The target is the bacterial crossover junction endodeoxyribonuclease RuvC.

Target sequence: MEKRILGLDPGLATLGFGVITCTQIANKVPETTVNMLDFGVIKTSADVEMGLRLCTLFDDLHTVMEEFQPDLVAIEKLFFYRMSSTILVAQARGVLILVLGQRRLPYVEFTPAQIKQALTGYGNADKLDVQEAVARELDLDEIPKPDDAADALAVALTASYQL

Starting minibinder sequence: MPVRLEAEYRIPWDGDDVYVRYLRTSNGGTATVRISRPLDADGRPVAEVELYASPNADPAEVLRRAYRLALRLARRR

Predicted starting complex, target first:
């Protein structure tokens, strides 16, 4: 049985995505095999008004979901913080949740600590440890860049371990 | 190791200006596809995608996948 997981890091200037497949074969060890399909970023012009930037994100998210047709979407859980940049992330995340609702796509959310624990064995691992774990699990020669795409892969991979 | 340009094209296509570029590094490659309308007074691209690939990936295949996604984005936006 093959499942496609789409990890997303929604931003107003850069939308990070990572697509993995999880294959389960009965009576095989390991029973689950994970392969990377694609990862990258979609860029949006930052010199347009916020309403239009959110409309573009809405359209891009629908396009990405149509292109990759995931069985499950994985995102990082928004955690409390009091900075203005957190407001922009919340707006982008709100658009993502709206798209998921419209398409009736199942999704899972993980805190940063949950992602770190799943990928490294330690909930307080640093960012480099997480990035190295992603590279190892996906058989990549080096740490994936940019960070937006790497973060999307990390959350997708975390979701694969919960299946 | 220095970044090495392996492909760069500007292709007029169906009223659009399509820019494609592939840059190779020691850790793989980056495919960039940018779709623009030549008559757009603002000069902003209609869609821009970057895909990342392992060192062993065929640059043409990575560019083709990046172009497909960029085209779908442009059509919807």
């Amino acid at each position: 049985m093959e499942k496609r997981i789409l990890g997303l890091d929604p931003g107003l200037a850069t939308l990070g995505f990572g697509v993995i497949t999880c294959t389960q074969i009965a009576n095989k060890v390991p029973e689950t095999t994970v392969n990377m399909l694609d990862f990258g970023v979609i860029k949006t012009s930052a010199d347009v008004e916020m309403g239009l930037r959110l409309c573009t994100l809405f359209d891009d998210l629908h396009t990405v979901m149509e292109e990759f047709q995931p069985d499950l979407v994985a995102i990082e859980k928004l955690f409390f913080y009091r900075m203005s940049s957190t407001i922009l992330v919340a707006q982008a995340r709100g658009v993502l949740i709206l798209v998921l609702g419209q398409r009736r796509l199942p999704y899972v959310e993980f805190t940063p600590a949950q992602i770190k624990q799943a990928l490294t064995g330690y909930g307080n691992a640093d960012k480099l440890d997480v990035q190295e774990a992603v590279a190892r699990e996906l058989d990549l020669d080096e740490i994936p860049k940019p960070d937006d795409a790497a973060d999307a892969l990390a959350v997708a991979l975390t979701a694969s371990y919960q299946l | 190791m220095p970044v090495r340009l392996e492909a760069e094209y500007r292709i007029p296509w169906d009223g659009d200006d399509v820019y494609v570029r592939y840059l190779r590094t020691s850790n793989g490659g980056t495919a960039t596809v940018r779709i623009s309308r030549p008559l757009d007074a603002d000069g902003r691209p209609v869609a821009e995608v970057e895909l990342y690939a392992s060192p062993n990936a065929d640059p043409a295949e990575v560019l083709r996948r990046a172009y497909r996604l960029a085209l779908r984005l442009a059509r919807r936006r």

All structures and outcomes described here are computed predictions that have not been verified by measurement.

The first variant makes the changes T30Y and Y52I in the binder. Judged against the parent sequence, meaning the best design so far, its predicted hold on the target is far looser. In the parent, loop residue T30 has no lasting contact, while Y52, on the fourth strand, pairs its backbone with target F39 and rests against F39, G40, K145 and P146. The variant cannot be placed reliably on the target, so its contacts offer no explanation, and the starting design is kept.

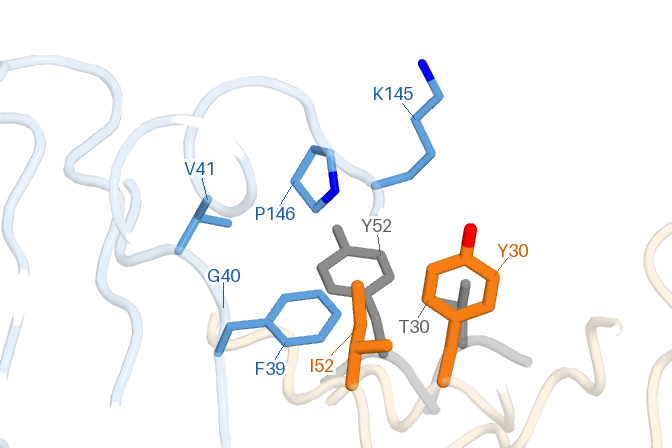
Y52I and T30Y with target F39, G40, V41, K145 and P146, showing old side chains in gray, new ones in orange and target residues in blue. Each close-up shows one of several predicted models, with close polar atoms joined by dashes; the discussion ignores those that don't recur across predictions.

With R44D and L51V in place, the binder is predicted to underperform the parent sequence. Binder R44 forms a salt bridge from a loop to target D47, and strand residue L51 leans on target F17. The new geometry is uncertain, but aspartate could repel D47, and the shorter valine may fall short of the aromatic ring.

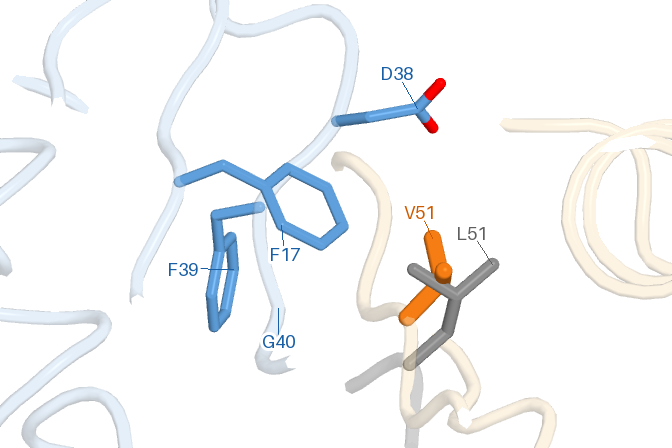
L51V beside target F17, D38, F39 and G40.

According to the prediction, the R72M and R77K variant binds much worse than the parent sequence. On the binder's helix, R72 pairs with target E67, while the terminal R77 bridges to target D60, touches T56 and hydrogen bonds to the K43 backbone. Methionine has no charge, and lysine offers fewer hydrogen bonds than arginine. Either loss could matter, though no dependable pose emerges.

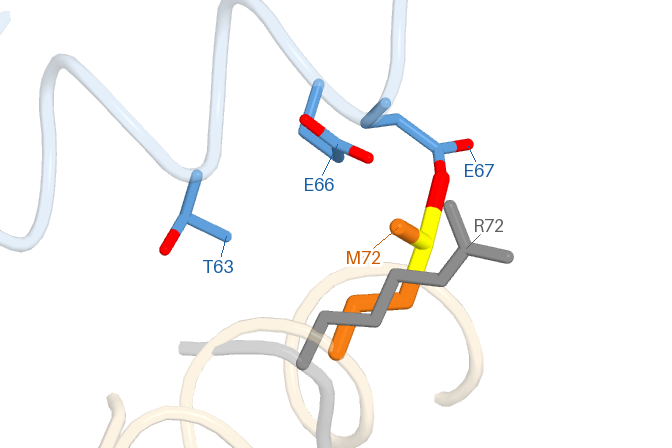
R72M near target T63, E66 and E67.

Modelled engagement of the target by the E50D and R68A variant wanes sharply. Binder E50 pairs its backbone with target V41 and its carboxylate with K43, and helix residue R68 forms a salt bridge to target E67. The variant's placement is unresolved. Alanine cannot keep its bridge, and aspartate may be too short to keep the other.

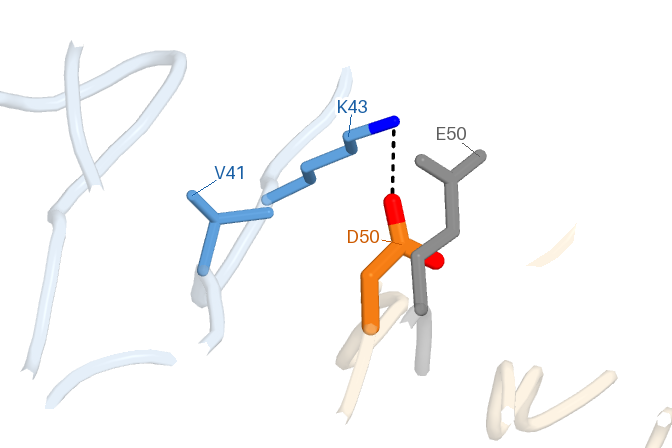
E50D with target V41 and K43.

As a variant of the parent sequence, R44K with L73F is expected to be a much weaker binder. Lysine preserves the charge that binder R44 presents to target D47. Helix residue L73 fits against target I42, D60 and T63, where a rigid phenyl ring might be too bulky, but without a trustworthy structure this remains an inference.

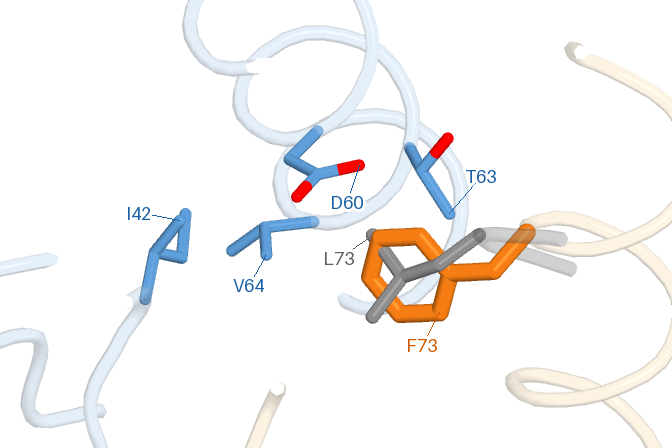
L73F among target I42, D60, T63 and V64.

Judged against the parent sequence, the R72N and L73K variant has a far looser computed hold. Asparagine cannot reproduce the salt bridge from binder R72 to target E67, and lysine puts a charge where leucine meets target I42 and T63. The helix plausibly loses both attraction and nonpolar fit, although its new contacts cannot be assigned.

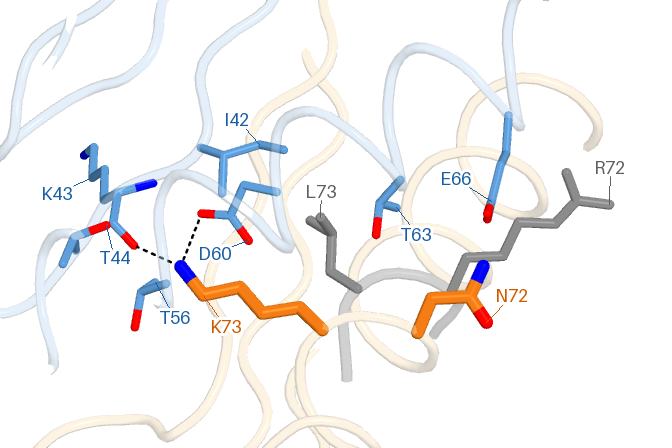
L73K and R72N with target I42, T56, D60, T63 and E66.

With Y52F and L73A in place, the binder falls below the parent sequence in predicted binding. Phenylalanine keeps the ring that lies by target F39 and P146 and drops only the hydroxyl. Alanine removes most of the side chain facing target I42, D60 and T63. Lost packing is a reasonable guess, but the pose is uncertain and neither change is tested alone.

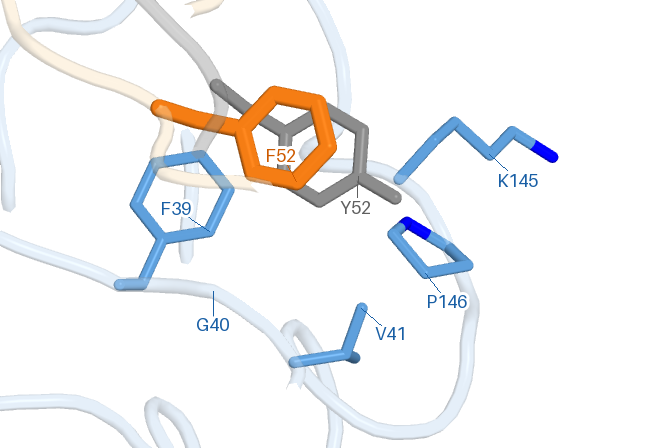
Y52F beside target F39, G40, V41, K145 and P146.

According to the prediction, the P38R and Y52I variant binds far better than the parent sequence. In a binder loop, P38 makes no persistent contact, whereas R38 hydrogen bonds to target T56 and forms a salt bridge with D59. Binder I52 keeps the backbone pairing with target F39 and the packing against F39 and P146, giving up G40 and K145.

The interface also adjusts elsewhere. Binder R37 gains a salt bridge to target D60, and binder V46 pairs its backbone with target S45. Binder T30 replaces N27 as the partner of target E142, and binder E48 stops packing against target K43. A long cation suits this acidic target helix, and because Y52I also appears in the first variant, R38 is the likelier source of the gain, though it is not isolated. Both changes enter the parent sequence.

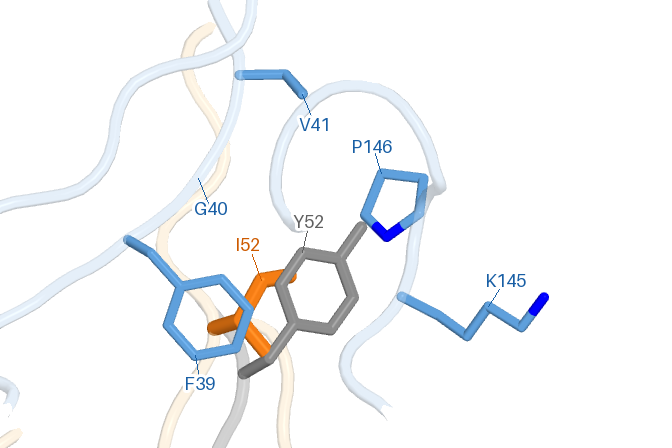
Y52I with target F39, G40, V41, K145 and P146.

Predicted engagement by the R38E and R72Q variant drops steeply. Binder R38 pairs with target D59, and binder R72 lies along target T63 and E67, bridging to the latter. No reliable complex results, but reversing one charge and removing another probably works against binding to so acidic a surface.

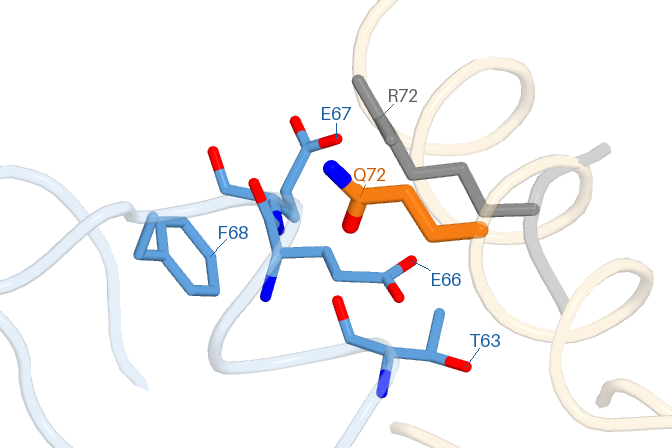
R72Q laid onto the parent's pose, near target T63, E66, E67 and F68.

As a variant of the parent sequence, A47Y with V49F is a much weaker binder in the model. Both positions lie on the binder's fourth strand, where A47 only grazes target K43 and T56, and V49 meets target F17. The aromatic replacements have no well-defined placement, and they may crowd a strand that must approach closely to pair its backbone.

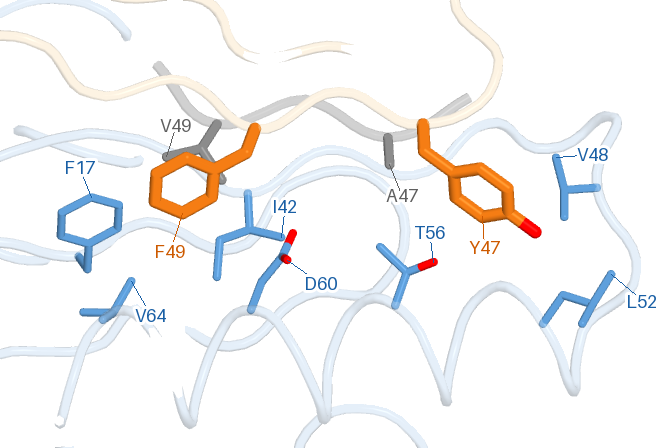
V49F and A47Y among target F17, I42, V48, L52, T56, D60 and V64.

Judged against the parent sequence, the V46L and E48M variant's predicted hold is firmer. Binder L46 keeps the valine's backbone bond to target S45 and its contact with S45 and V48. Binder M48 retains the backbone bond to target K43 and adds packing against that residue. Leucine may fill its site more fully, and methionine may suit the hydrocarbon stem of the lysine, with which the glutamate forms no salt bridge. Both changes are carried forward.

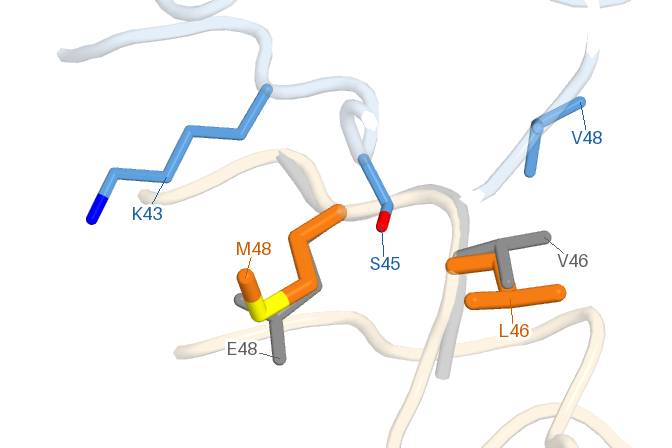
V46L and E48M with target K43, S45 and V48.

With P55N and L73H in place, the binder is expected to fall far short of the parent sequence. Loop residue P55 only brushes target D141, while binder L73 sits against target D60 and T63. The variant has no settled pose. Removing proline may loosen the loop, and a flat, polar imidazole may be a poor substitute for leucine.

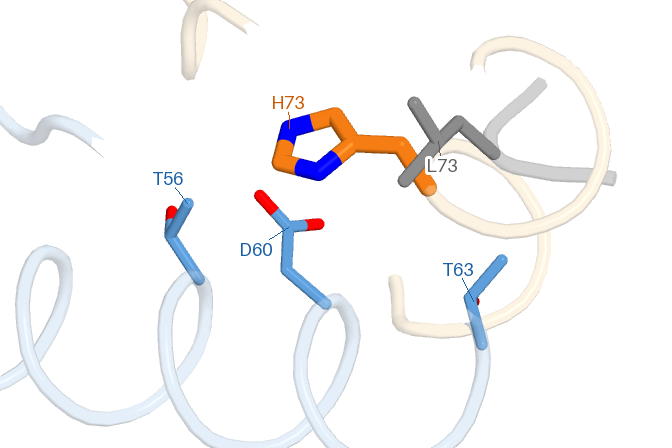
L73H laid onto the parent's pose, beside target T56, D60 and T63.

According to the prediction, the R65Y and R72D variant binds much worse than the parent sequence. These helix arginines form salt bridges with target D38 and E67, respectively. The new contacts are unknown, but tyrosine is uncharged and aspartate would face another carboxylate, so poorer charge complementarity is a likely cause.

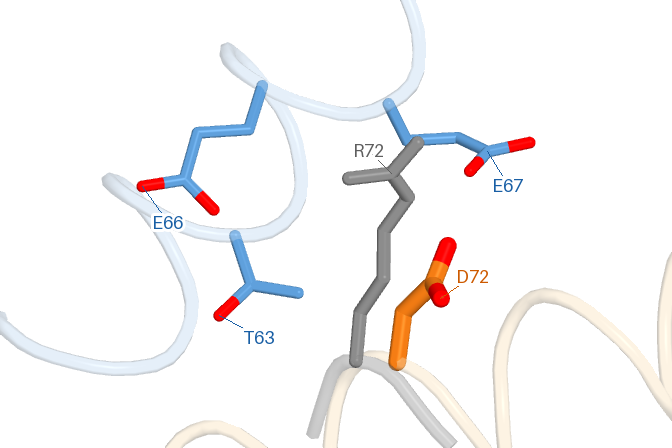
R72D laid onto the parent's pose, near target T63, E66 and E67.

Computed engagement of the target by the T25P and T30Y variant intensifies. Position 25, on the binder's second strand, has no regular contact before or after. Binder T30 offers only a hydrogen bond to target E142, whereas Y30 lies against F39, E142 and P144 and makes hydrogen bonds with E142 involving the backbone. Binder V49 also gains contact with target D60.

The ring plausibly covers a patch that threonine cannot reach, although proline may contribute through the fold. Both changes join the parent sequence. It now contains T30Y and Y52I, the pair that fares so poorly in the starting design, which suggests that their value depends on the rest of the interface.

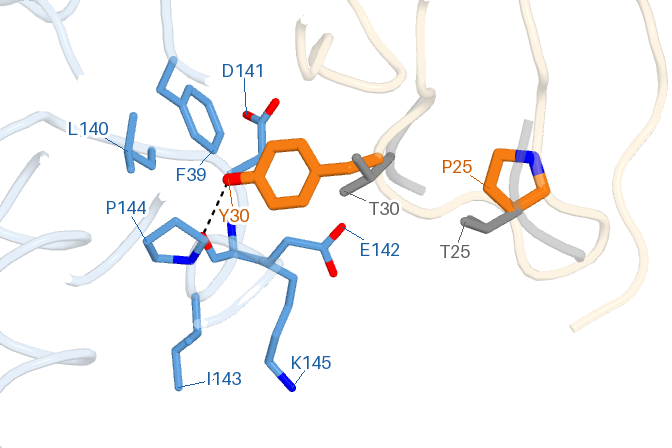
T30Y and T25P, with target F39 and the stretch from L140 to K145.

As a variant of the parent sequence, E50P with R72Y is predicted to be a far weaker binder. Binder E50 pairs its backbone with target V41 and bridges to K43. Proline has neither an amide hydrogen nor a charge, so it could disrupt both interactions, while tyrosine at position 72 forfeits the salt bridge to target E67. The bound arrangement is too uncertain to separate these effects.

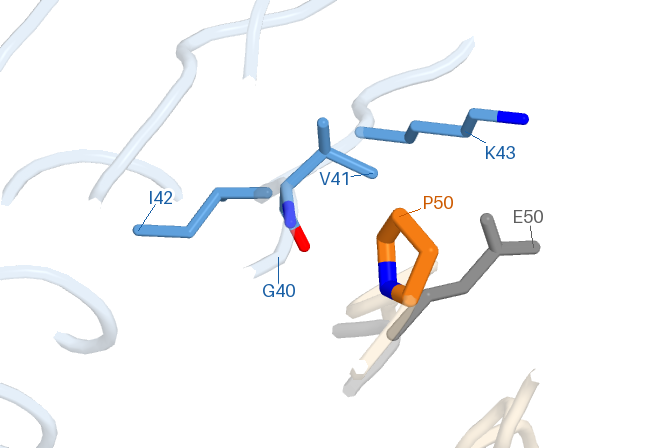
E50P laid onto the parent's pose, alongside target G40, V41, I42 and K43.

Judged against the parent sequence, the L69Y and L73N variant's modelled hold is much looser. On the parent's helix, L69 touches target E67, and L73 touches target D60 and T63. The new Y69 hydrogen bonds to target D60 and lies against T63 and V64, while N73 hydrogen bonds to target D60 and T63.

Elsewhere, binder V49 gains contact with target I42 and binder R72 shifts its packing from target E67 to E66, but the hydrogen bonds from binder S54 to target D141 and from binder R76 to target T63 disappear. Polar groups must shed water to meet at an interface, and the new bonds may not repay that cost along with the loss of the leucines.

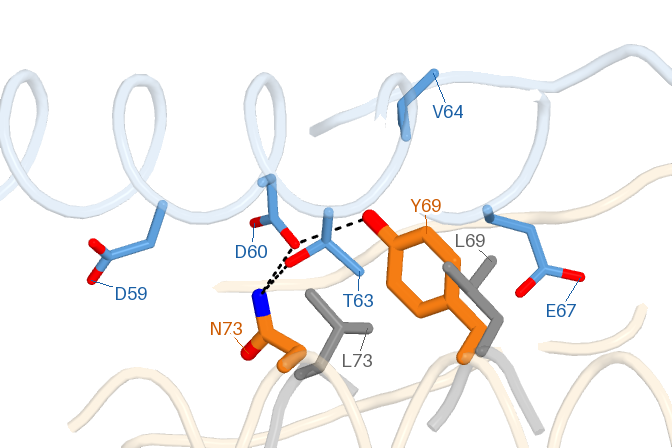
L69Y and L73N with target D59, D60, T63, V64 and E67.

With L73K and R76A in place, the binder is predicted to underperform the parent sequence. Binder K73 trades leucine's packing for a salt bridge to target D60. Binder R76 reaches target D59, H62, T63 and E66, whereas A76 scarcely meets T63. Binder R37 also loses its bridge to target D60, and binder R38 its links to target T56 and D59. These losses seem to outweigh some added packing along the helix and any relief of repulsion between binder R76 and target R103.

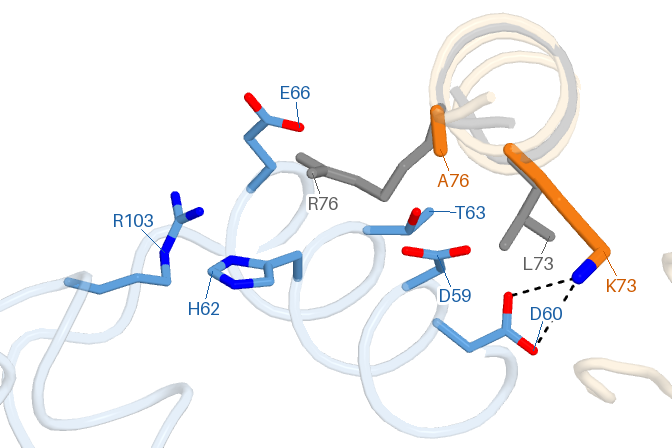
R76A and L73K among target D59, D60, H62, T63, E66 and R103.

According to the prediction, the Y30T and L46V variant binds far worse than the parent sequence. Binder T30 keeps a hydrogen bond to target E142 but loses the ring's packing against F39, E142 and P144. Binder V46 still touches target S45 and V48, without the backbone bond. Binder M48, S54 and L73 lose contacts with target K43, D141 and D60, respectively, and new contacts from binder N56 and L69 apparently do not compensate. The reversal supports the joint value of Y30 and L46 without apportioning it, and both are retained.

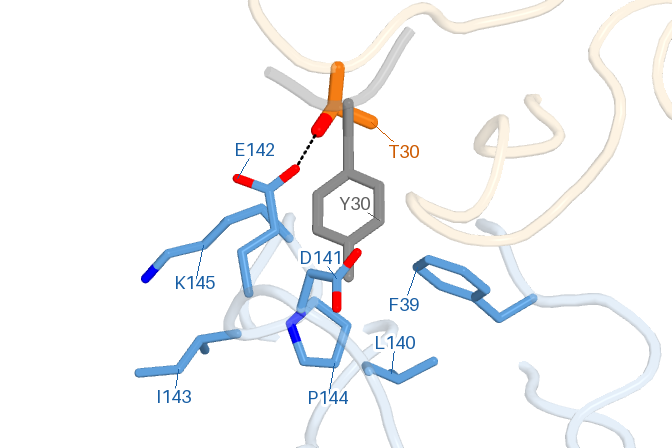
Y30T with target F39 and the stretch from L140 to K145.

The best design overall carries T25P, T30Y, P38R, V46L, E48M and Y52I. Its interface is modelled with confidence, and it is predicted to bind far better than the starting design.

Final sequence: MPVRLEAEYRIPWDGDDVYVRYLRPSNGGYATVRISRRLDADGRPLAMVELIASPNADPAEVLRRAYRLALRLARRR

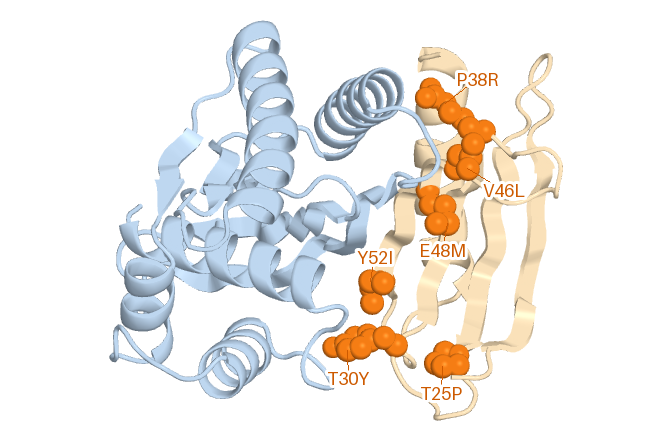
The whole final complex, with the target in pale blue, the binder in pale orange and side chains that differ from the start as orange spheres.

The predictions favor a binder that lays a strand along the target's exposed edge, with the backbones of binder positions 46, 48, 50 and 52 paired to target S45, K43, V41 and F39. The preferred side chains are moderately sized and nonpolar at 46, 48 and 52, with glutamate at 50 for target K43, and valine and leucine at 49 and 51 for target F17. Nearby, a tyrosine at binder position 30 covers target F39, E142 and P144, and binder S54 supplies a hydrogen bond to target D141.

The target's acidic residues are best matched by arginines: binder 37 for D60, 38 for D59, 65 for D38, 68 and 72 for E67, and 76 for E66. Leucines at binder positions 69 and 73 provide packing among these charges. Every variant replacing binder R72 or L73 is predicted to bind less well, though always in company with a second change. The predictions likewise argue against neutralizing or reversing the interface arginines, putting proline or added aromatic bulk into the pairing strand, and exchanging the helix leucines for polar residues, even when those residues form new hydrogen bonds.